User: The target is a DUF1018 domain-containing protein from Apibacter: MKIQYSQKQQIFRLLPEEIKKDKDLRSDFISDFTDGRITSTKELTNDEANNLIVSLKGDYSYFGYFDKDNKQHAQIRRICYDLGWTTYSKKAGKSVADVNKLGIFIVSKKSPVRKPLKQMTSKETSKLIIALEGVLNSTYKK

The starting design is a 65-residue minibinder: LPLSALILNFIYFLKQGSPKADEAYENAKRALDKKLKENPGSGALQRMKKLFKVYEKEYKEQKAQ

Folding the sequences together gives this model.
């Protein structure tokens, strides 16, 4: 539940020096990141710390990786295509779902579940599908 | 993504010299401008703006080369 020591070390290694040196600025950033809940990195949950580390590295793909044999994940992949969340994959030689864009959605306030897709239960994944379908309907209803 | 995440993301890509800094800059700037318009008197936003402006200057200088 609470932040791990290794996560605290990683966050401080990744934080800009201006934020590390300035307690008030650091407080502002942590407060903004947690929607006003806390002001100190020590008070982050494990999930919040992971999300902050992801933000500090700018790569949200970890949250959007698919299991190839999961039918719900295949459905999500199709929704990504319908939304235009695609990128060219040199390895596959074709356009594929953009797992970084999916990951950004998963960690956003619009997502009902904010954990890596591979770690979601079937029930949690169903909630995400409904949310993504809502985004799709909103996008193309016009 | 909250404004804090967008600013941190911009700073990260800028320091890496990544072309992803361009999109990260626009996302952070758009979010900052929106929040300041909604709450111009926020001391927290003004401090975050000050930090963003330091890196914005660096970003624009790199683009001018």
């Amino acid at each position: 539940m609470k932040i791990q020591y290794s996560q605290k070390q990683q966050i401080f290694r990744l934080l800009p020096e201006e934020i590390k040196k300035d307690k008030d600025l650091r407080s502002d950033f942590i407060s903004d990141f947690t929607d006003g809940r806390i002001t100190s990195t020590k008070e982050l949950t494990n999930d919040e710390a992971n999300n902050l580390i992801v933000s500090l590295k700018g790569d949200y793909s970890y949250f959007g990786y698919f299991d190839k044999d999961n039918k719900q994940h295949a459905q999500i992949r199709r929704i990504c295509y319908d939304l235009g969340w695609t990128t060219y994959s040199k390895k596959a030689g074709k356009s594929v779902a953009d797992v970084n864009k999916l990951g950004i959605f998963i960690v956003s306030k619009k997502s009902p579940v904010r954990k890596p897709l591979k770690q979601m239960t079937s029930k949690e994944t169903s909630k995400l599908i409904i949310a993504l379908e809502g985004v799709l309907n909103s996008t193309y209803k016009k | 993504l909250p404004l804090s995440a967008l600013i941190l993301n911009f700073i990260y890509f800028l320091k890496q010299g990544s072309p992803k800094a361009d999109e990260a800059y626009e996302n952070a700037k758009r979010a900052l401008d929106k929040k300041l318009k909604e709450n111009p008197g926020s001391g927290a936003l003004q401090r975050m703006k000050k930090l963003f402006k330091v890196y914005e200057k660096e970003y624009k200088e790199q683009k001018a080369q």

How does it sit on the target?

Reply: Mainly through helices 1 and 3. Binder Leu8, Met48 and Leu51 gather around target Phe29, while binder Ser4, Arg47 and Tyr55 make polar contacts with target Asp32, Asp28 and Glu18, respectively. All structures, gains, losses and ties here are computational estimates, not measurements.

User: Binder Pro2 rests on target Phe33, and binder Arg47 forms a salt bridge with target Asp28. True or false: P2S with R47P is predicted to outperform the start.

Reply: False, it would badly underperform. No reliable pose emerges. Proline removes the charge and probably disrupts helix 3, though either replacement could contribute.

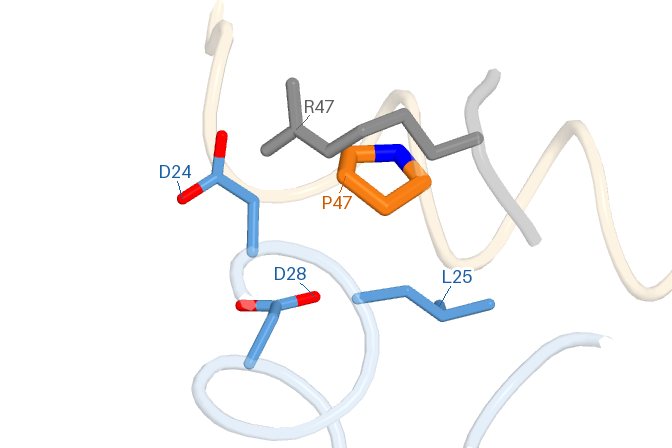
R47P beside target Asp24, Leu25 and Asp28, with the old side chain gray, the new one orange and target residues blue. The close-ups each come from a single predicted structure, whose polar contacts are dashed; some don't hold up in repeat predictions, and the text doesn't count them.

User: In helix 1, Ala5 touches target Phe33, and Leu8 touches target Pro16, Phe29 and Leu56. Tell me plainly whether A5M with L8I helps or harms predicted binding.

Reply: Harms. Met5 adds target Leu52 and Ser55, and Ile8 adds target Ile19, but binder Ser4 loses its hydrogen bond and packing with target Phe33. The new shapes may unseat the start of the helix.

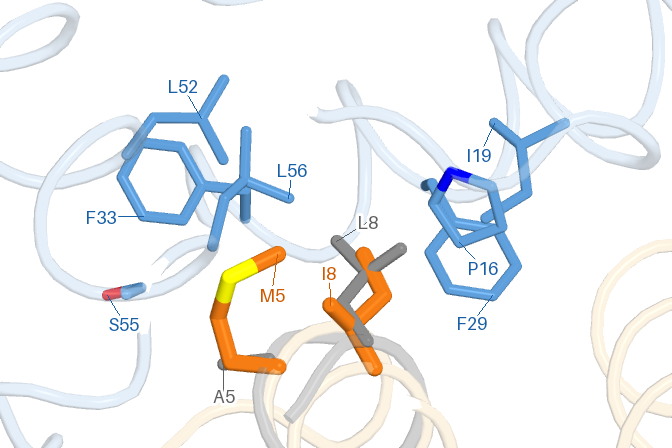
A5M and L8I among target Ile19, Phe29, Phe33, Leu52 and Ser55.

User: L8E changes that same leucine, and K35R changes a helix 2 lysine paired with target Asp32. Is predicted binding up, down or flat?

Reply: Down sharply, with no dependable pose. Burying a charge among hydrophobic residues is a likely cause, but the two replacements are not separated.

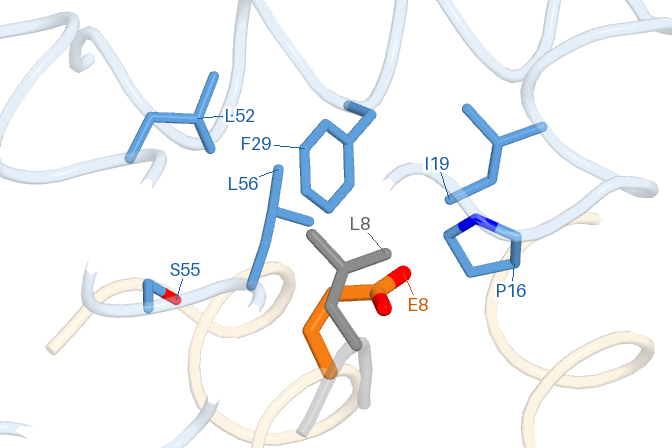
L8E facing target Pro16, Phe29 and Leu56.

User: In helix 1, Asn9 only grazes target Ser55 and Gly58, and Phe13 lies against that glycine. True or false: N9P with F13Y is expected to beat the start.

Reply: True, and this mutant becomes the running best. Pro9 nestles against target Gly58 and Tyr60, and Tyr13 hydrogen-bonds to the glycine's backbone. Binder Pro2 trades target Phe33 for Phe63, binder Ala5 also reaches Phe63, and binder Leu6 meets target Tyr60. This packing against aromatic rings may explain the pair's gain.

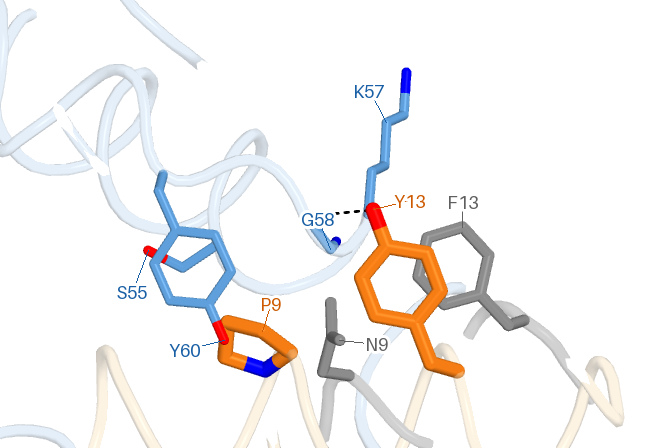
N9P and F13Y near target Ser55, Gly58 and Tyr60.

User: On that design, P9H replaces the new proline, and Y55F removes a helix 3 hydroxyl bonded to target Glu18. Does that help or harm modelled binding?

Reply: It harms. His9 keeps target Tyr60 but loses Gly58, and Phe55 touches target Glu18 without the hydrogen bond. The new aromatic contacts of binder Pro2, Ala5 and Leu6 also go, apparently outweighing gains elsewhere.

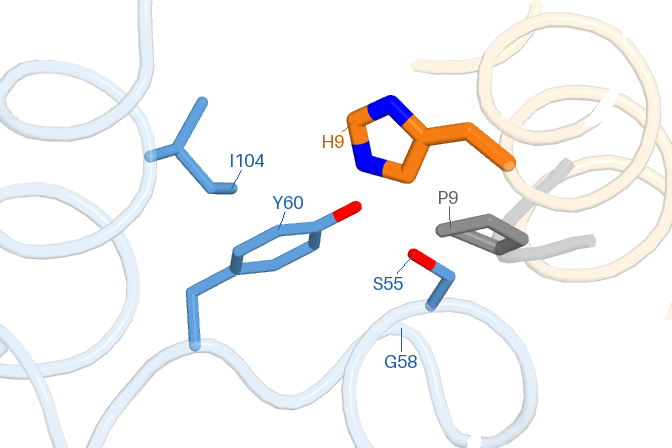
P9H beside target Ser55, Gly58 and Tyr60.

User: P9E alone changes the proline lying on target Gly58 and Tyr60. Up, down or flat in the predictions?

Reply: Far down. Glu9 hydrogen-bonds to target Tyr60, but loses Gly58, and the same aromatic contacts disappear. Compact proline seems to seat the helix better than either histidine or glutamate.

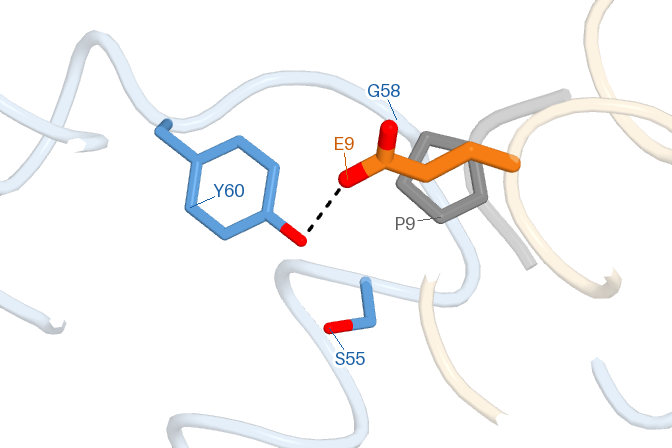
P9E with target Ser55, Gly58 and Tyr60.

User: Binder Pro2, in the opening loop, touches target Tyr62 and Phe63, and binder Tyr55 bonds to target Glu18. True or false: P2K with Y55H is predicted to outperform the running best.

Reply: False, it would fall far short. Lys2 forms a salt bridge with target Asp35, and His55 keeps the hydrogen bond, but the pose shifts. Binder Ala5 and Leu6 lose aromatic contacts, which probably costs more than the bridge supplies.

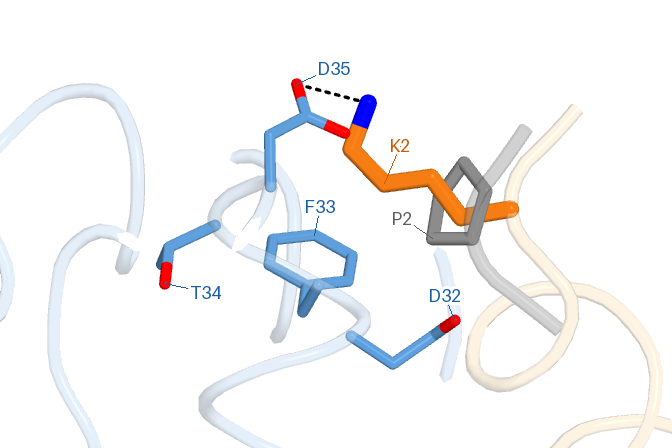
P2K near target Asp32, Phe33 and Asp35, with the old binder laid onto the new pose.

User: Tyr12 in helix 1 leans on target Lys57 and Gly58. Is Y12H expected to help or harm?

Reply: Harm, greatly. His12 hydrogen-bonds to the backbone of target Leu56 but leaves Gly58, and binder Pro2, Ala5 and Leu6 again lose contacts with target Phe63 and Tyr60. The local change may reseat the helix.

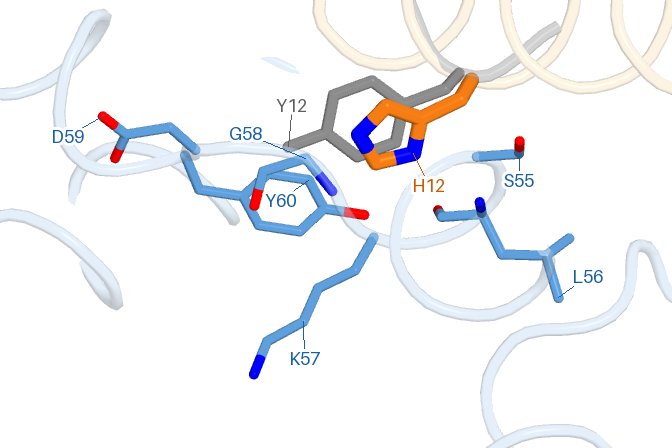
Y12H beside target Leu56, Lys57 and Gly58, with the old binder overlaid on the new pose.

User: Binder Lys35 now only brushes target Asp32. Does K35A send predicted binding up, down or flat?

Reply: Steeply down. Ala35 has no stable target contact, and the same aromatic packing is lost. Removing a positive charge near aspartate may matter, but so faint a contact does not explain the size of the drop.

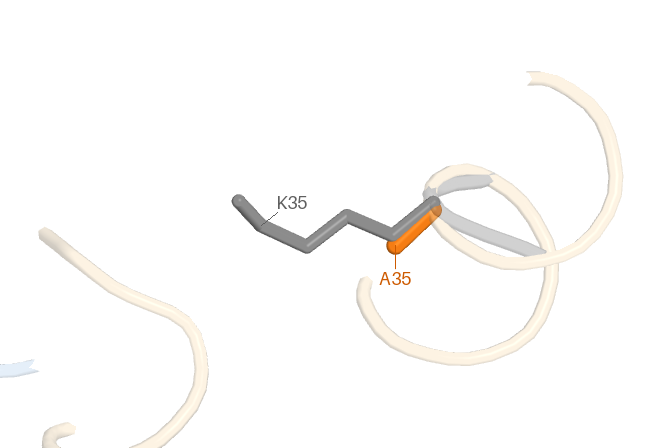
K35A with the old binder laid onto the new pose and no target residue close enough to draw.

User: Met48 in helix 3 lies against target Phe29 and Asp32. True or false: M48G is computed to beat the running best.

Reply: False, it would do far worse, and no convincing pose is found. Glycine removes the packing side chain and may loosen the helix.

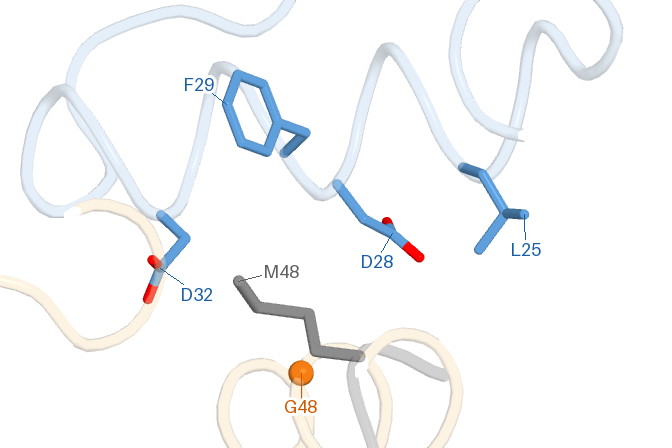
M48G opposite target Phe29 and Asp32.

User: M48F puts a ring in place of that methionine. Does it help or harm predicted binding?

Reply: It harms severely. Phe48 touches target Leu25 and Asp28 as well as Phe29 and Asp32, yet contacts with target Tyr60 and Phe63 are lost. The rigid ring may tilt the binder.

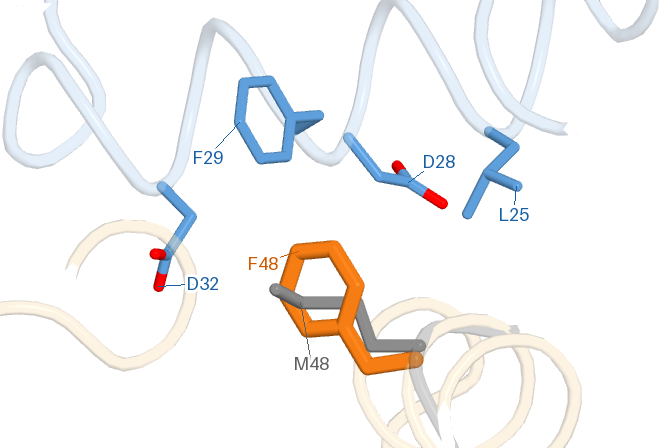
M48F among target Leu25, Asp28, Phe29 and Asp32, with the old binder overlaid on the new pose.

User: And M48Y at the same site: up, down or flat?

Reply: Predicted far down, without a trustworthy pose. Taken together, these mutants suggest that the site needs methionine's combination of moderate bulk and flexibility.

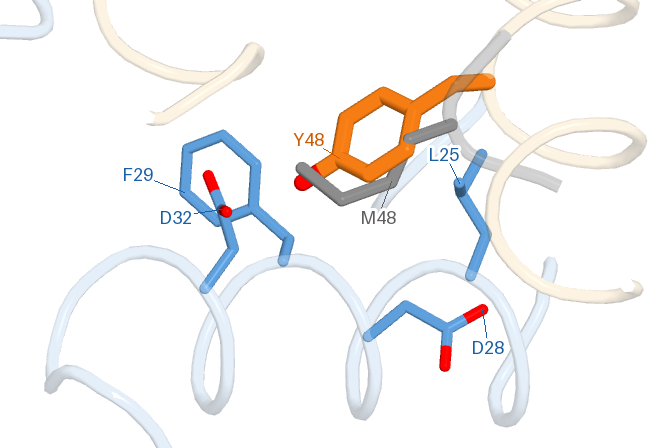
M48Y near target Leu25, Asp28, Phe29 and Asp32.

User: Asn27 in helix 2 touches target Val107, and binder Arg47 pairs with target Asp28. True or false: N27V with R47K is predicted to improve on the running best.

Reply: False, it would underperform. Val27 keeps its partner, but Lys47 only skims target Asp24, Leu25 and Asp28, and some aromatic packing goes. The lost salt bridge may reflect lysine's shorter reach, though neither replacement is tested alone.

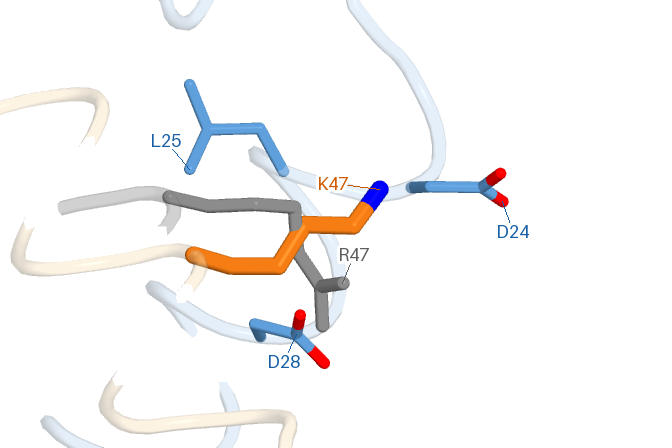
R47K beside target Asp24, Leu25 and Asp28.

User: Neither Pro19 in helix 2 nor Val54 in helix 3 keeps a target contact. Tell me whether P19K with V54K helps or harms modelled binding.

Reply: Helps, and both are carried forward. Lys54 forms a salt bridge with target Glu18, while Lys19 stays off the interface. The charge pair is a plausible reason, but removing proline could also steady helix 2.

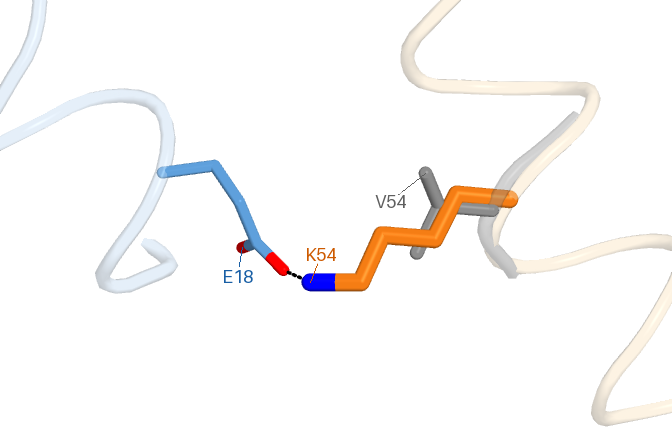
V54K next to target Glu18.

User: In this new running best, binder Tyr12 still rests on target Lys57 and Gly58. Is Y12H here predicted up, down or flat?

Reply: Flat, so tyrosine stays. His12 keeps both contacts and hydrogen-bonds to the backbone of target Leu56 and Lys57. This time nothing is lost elsewhere, which may be why a previously costly replacement is tolerated.

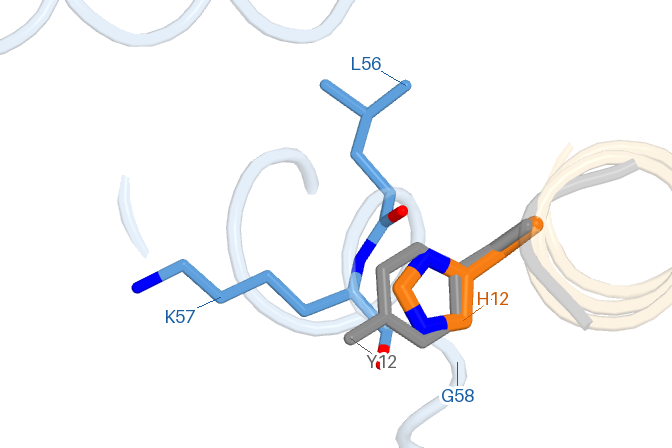
Y12H against target Leu56, Lys57 and Gly58.

User: True or false: replacing that tyrosine through Y12T is expected to outperform the running best.

Reply: False, it would do worse. Thr12 still touches target Lys57 and Gly58 and bonds to the backbone of Leu56. The contacts alone do not explain the loss; perhaps a ring covers this surface better.

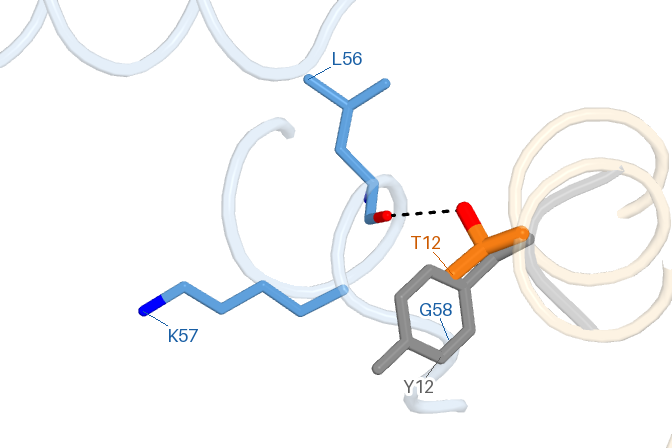
Y12T beside target Leu56, Lys57 and Gly58.

User: Leu51 in helix 3 sits among target Glu18, Ile19, Leu25 and Phe29. Does L51H help or harm predicted binding?

Reply: It helps, making this the running best. His51 keeps only target Leu25 from that group, but hydrogen-bonds to target Asp28. Helix 1 contacts also adjust, with binder Ile11 reaching target Phe29. A polar ring may suit this border between hydrophobic and acidic residues.

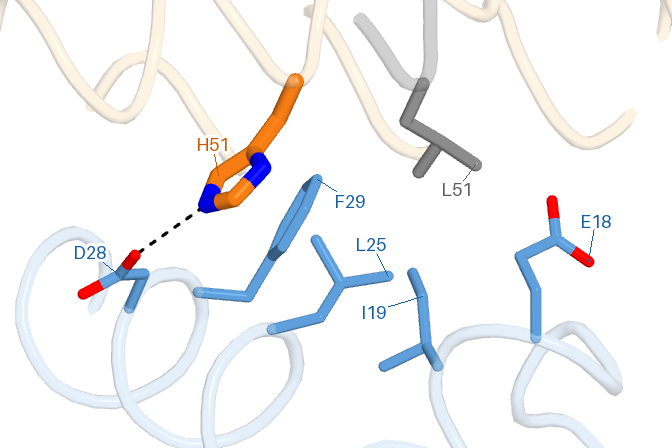
L51H among target Glu18, Ile19, Leu25, Asp28 and Phe29.

User: Binder Leu3 bonds through its backbone to target Asp32. Arg30 in helix 2 bonds to the backbone of target Val107 and touches target Lys109 and the like-charged Arg114. For L3V with R30S, is computed binding up, down or flat?

Reply: Down. Val3 keeps the backbone bond, and Ser30 hydrogen-bonds to target Arg114 but loses Val107 and Lys109. Arginine's reach may be worth the repulsion, although packing also changes elsewhere and L3V could contribute.

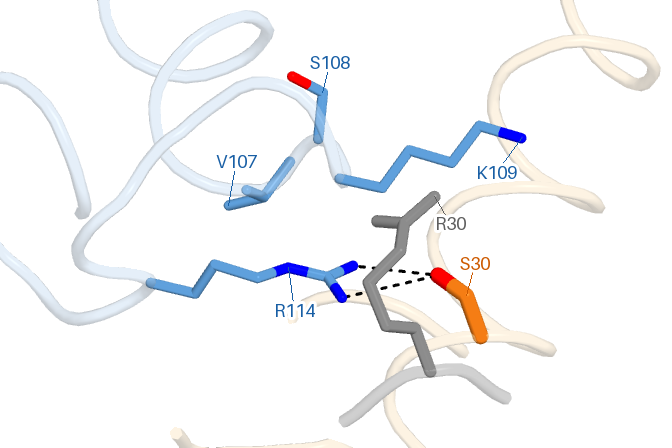
R30S near target Val107, Lys109 and Arg114.

User: Which design is best overall?

Reply: The one carrying N9P, F13Y, P19K, L51H and V54K, predicted to bind far better than the start, with a confidently modelled interface: LPLSALILPFIYYLKQGSKKADEAYENAKRALDKKLKENPGSGALQRMKKHFKKYEKEYKEQKAQ

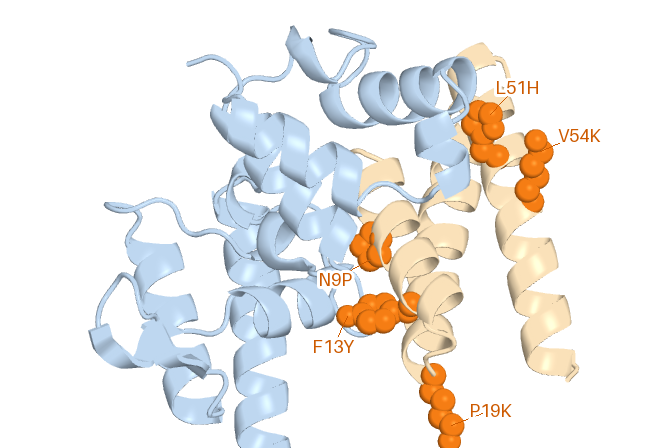
The final complex, with the target pale blue, the binder pale orange and side chains that differ from the start as orange spheres.

User: What does this target want from a binder?

Reply: The predictions favor a helix 1 anchored by Ser4 at target Asp32 and Phe33, with hydrophobic Leu8 against target Phe29 and Leu56. They favor compact Pro9 together with Tyr13 at target Gly58, a ring at binder position 12, and binder Ala5 and Leu6 against the target's aromatic patch around Tyr60 and Phe63.

On helix 3, they favor flexible Met48 over target Phe29, long, positive Arg47 and polar His51 at target Asp28, and Tyr55 hydrogen-bonded to target Glu18. Lysine near that glutamate also seems useful, although the final model's salt bridge comes from binder Lys15 rather than Lys54. On helix 2, they support keeping Lys35 and probably Arg30.

They disfavor glycine or aromatic rings at binder position 48 and glutamate at 9. Less certainly, since these come from paired replacements, they disfavor a negative charge at 8 and proline at 47. An extra local contact is not predicted to pay off when the binder loses its packing on the target's aromatic patch.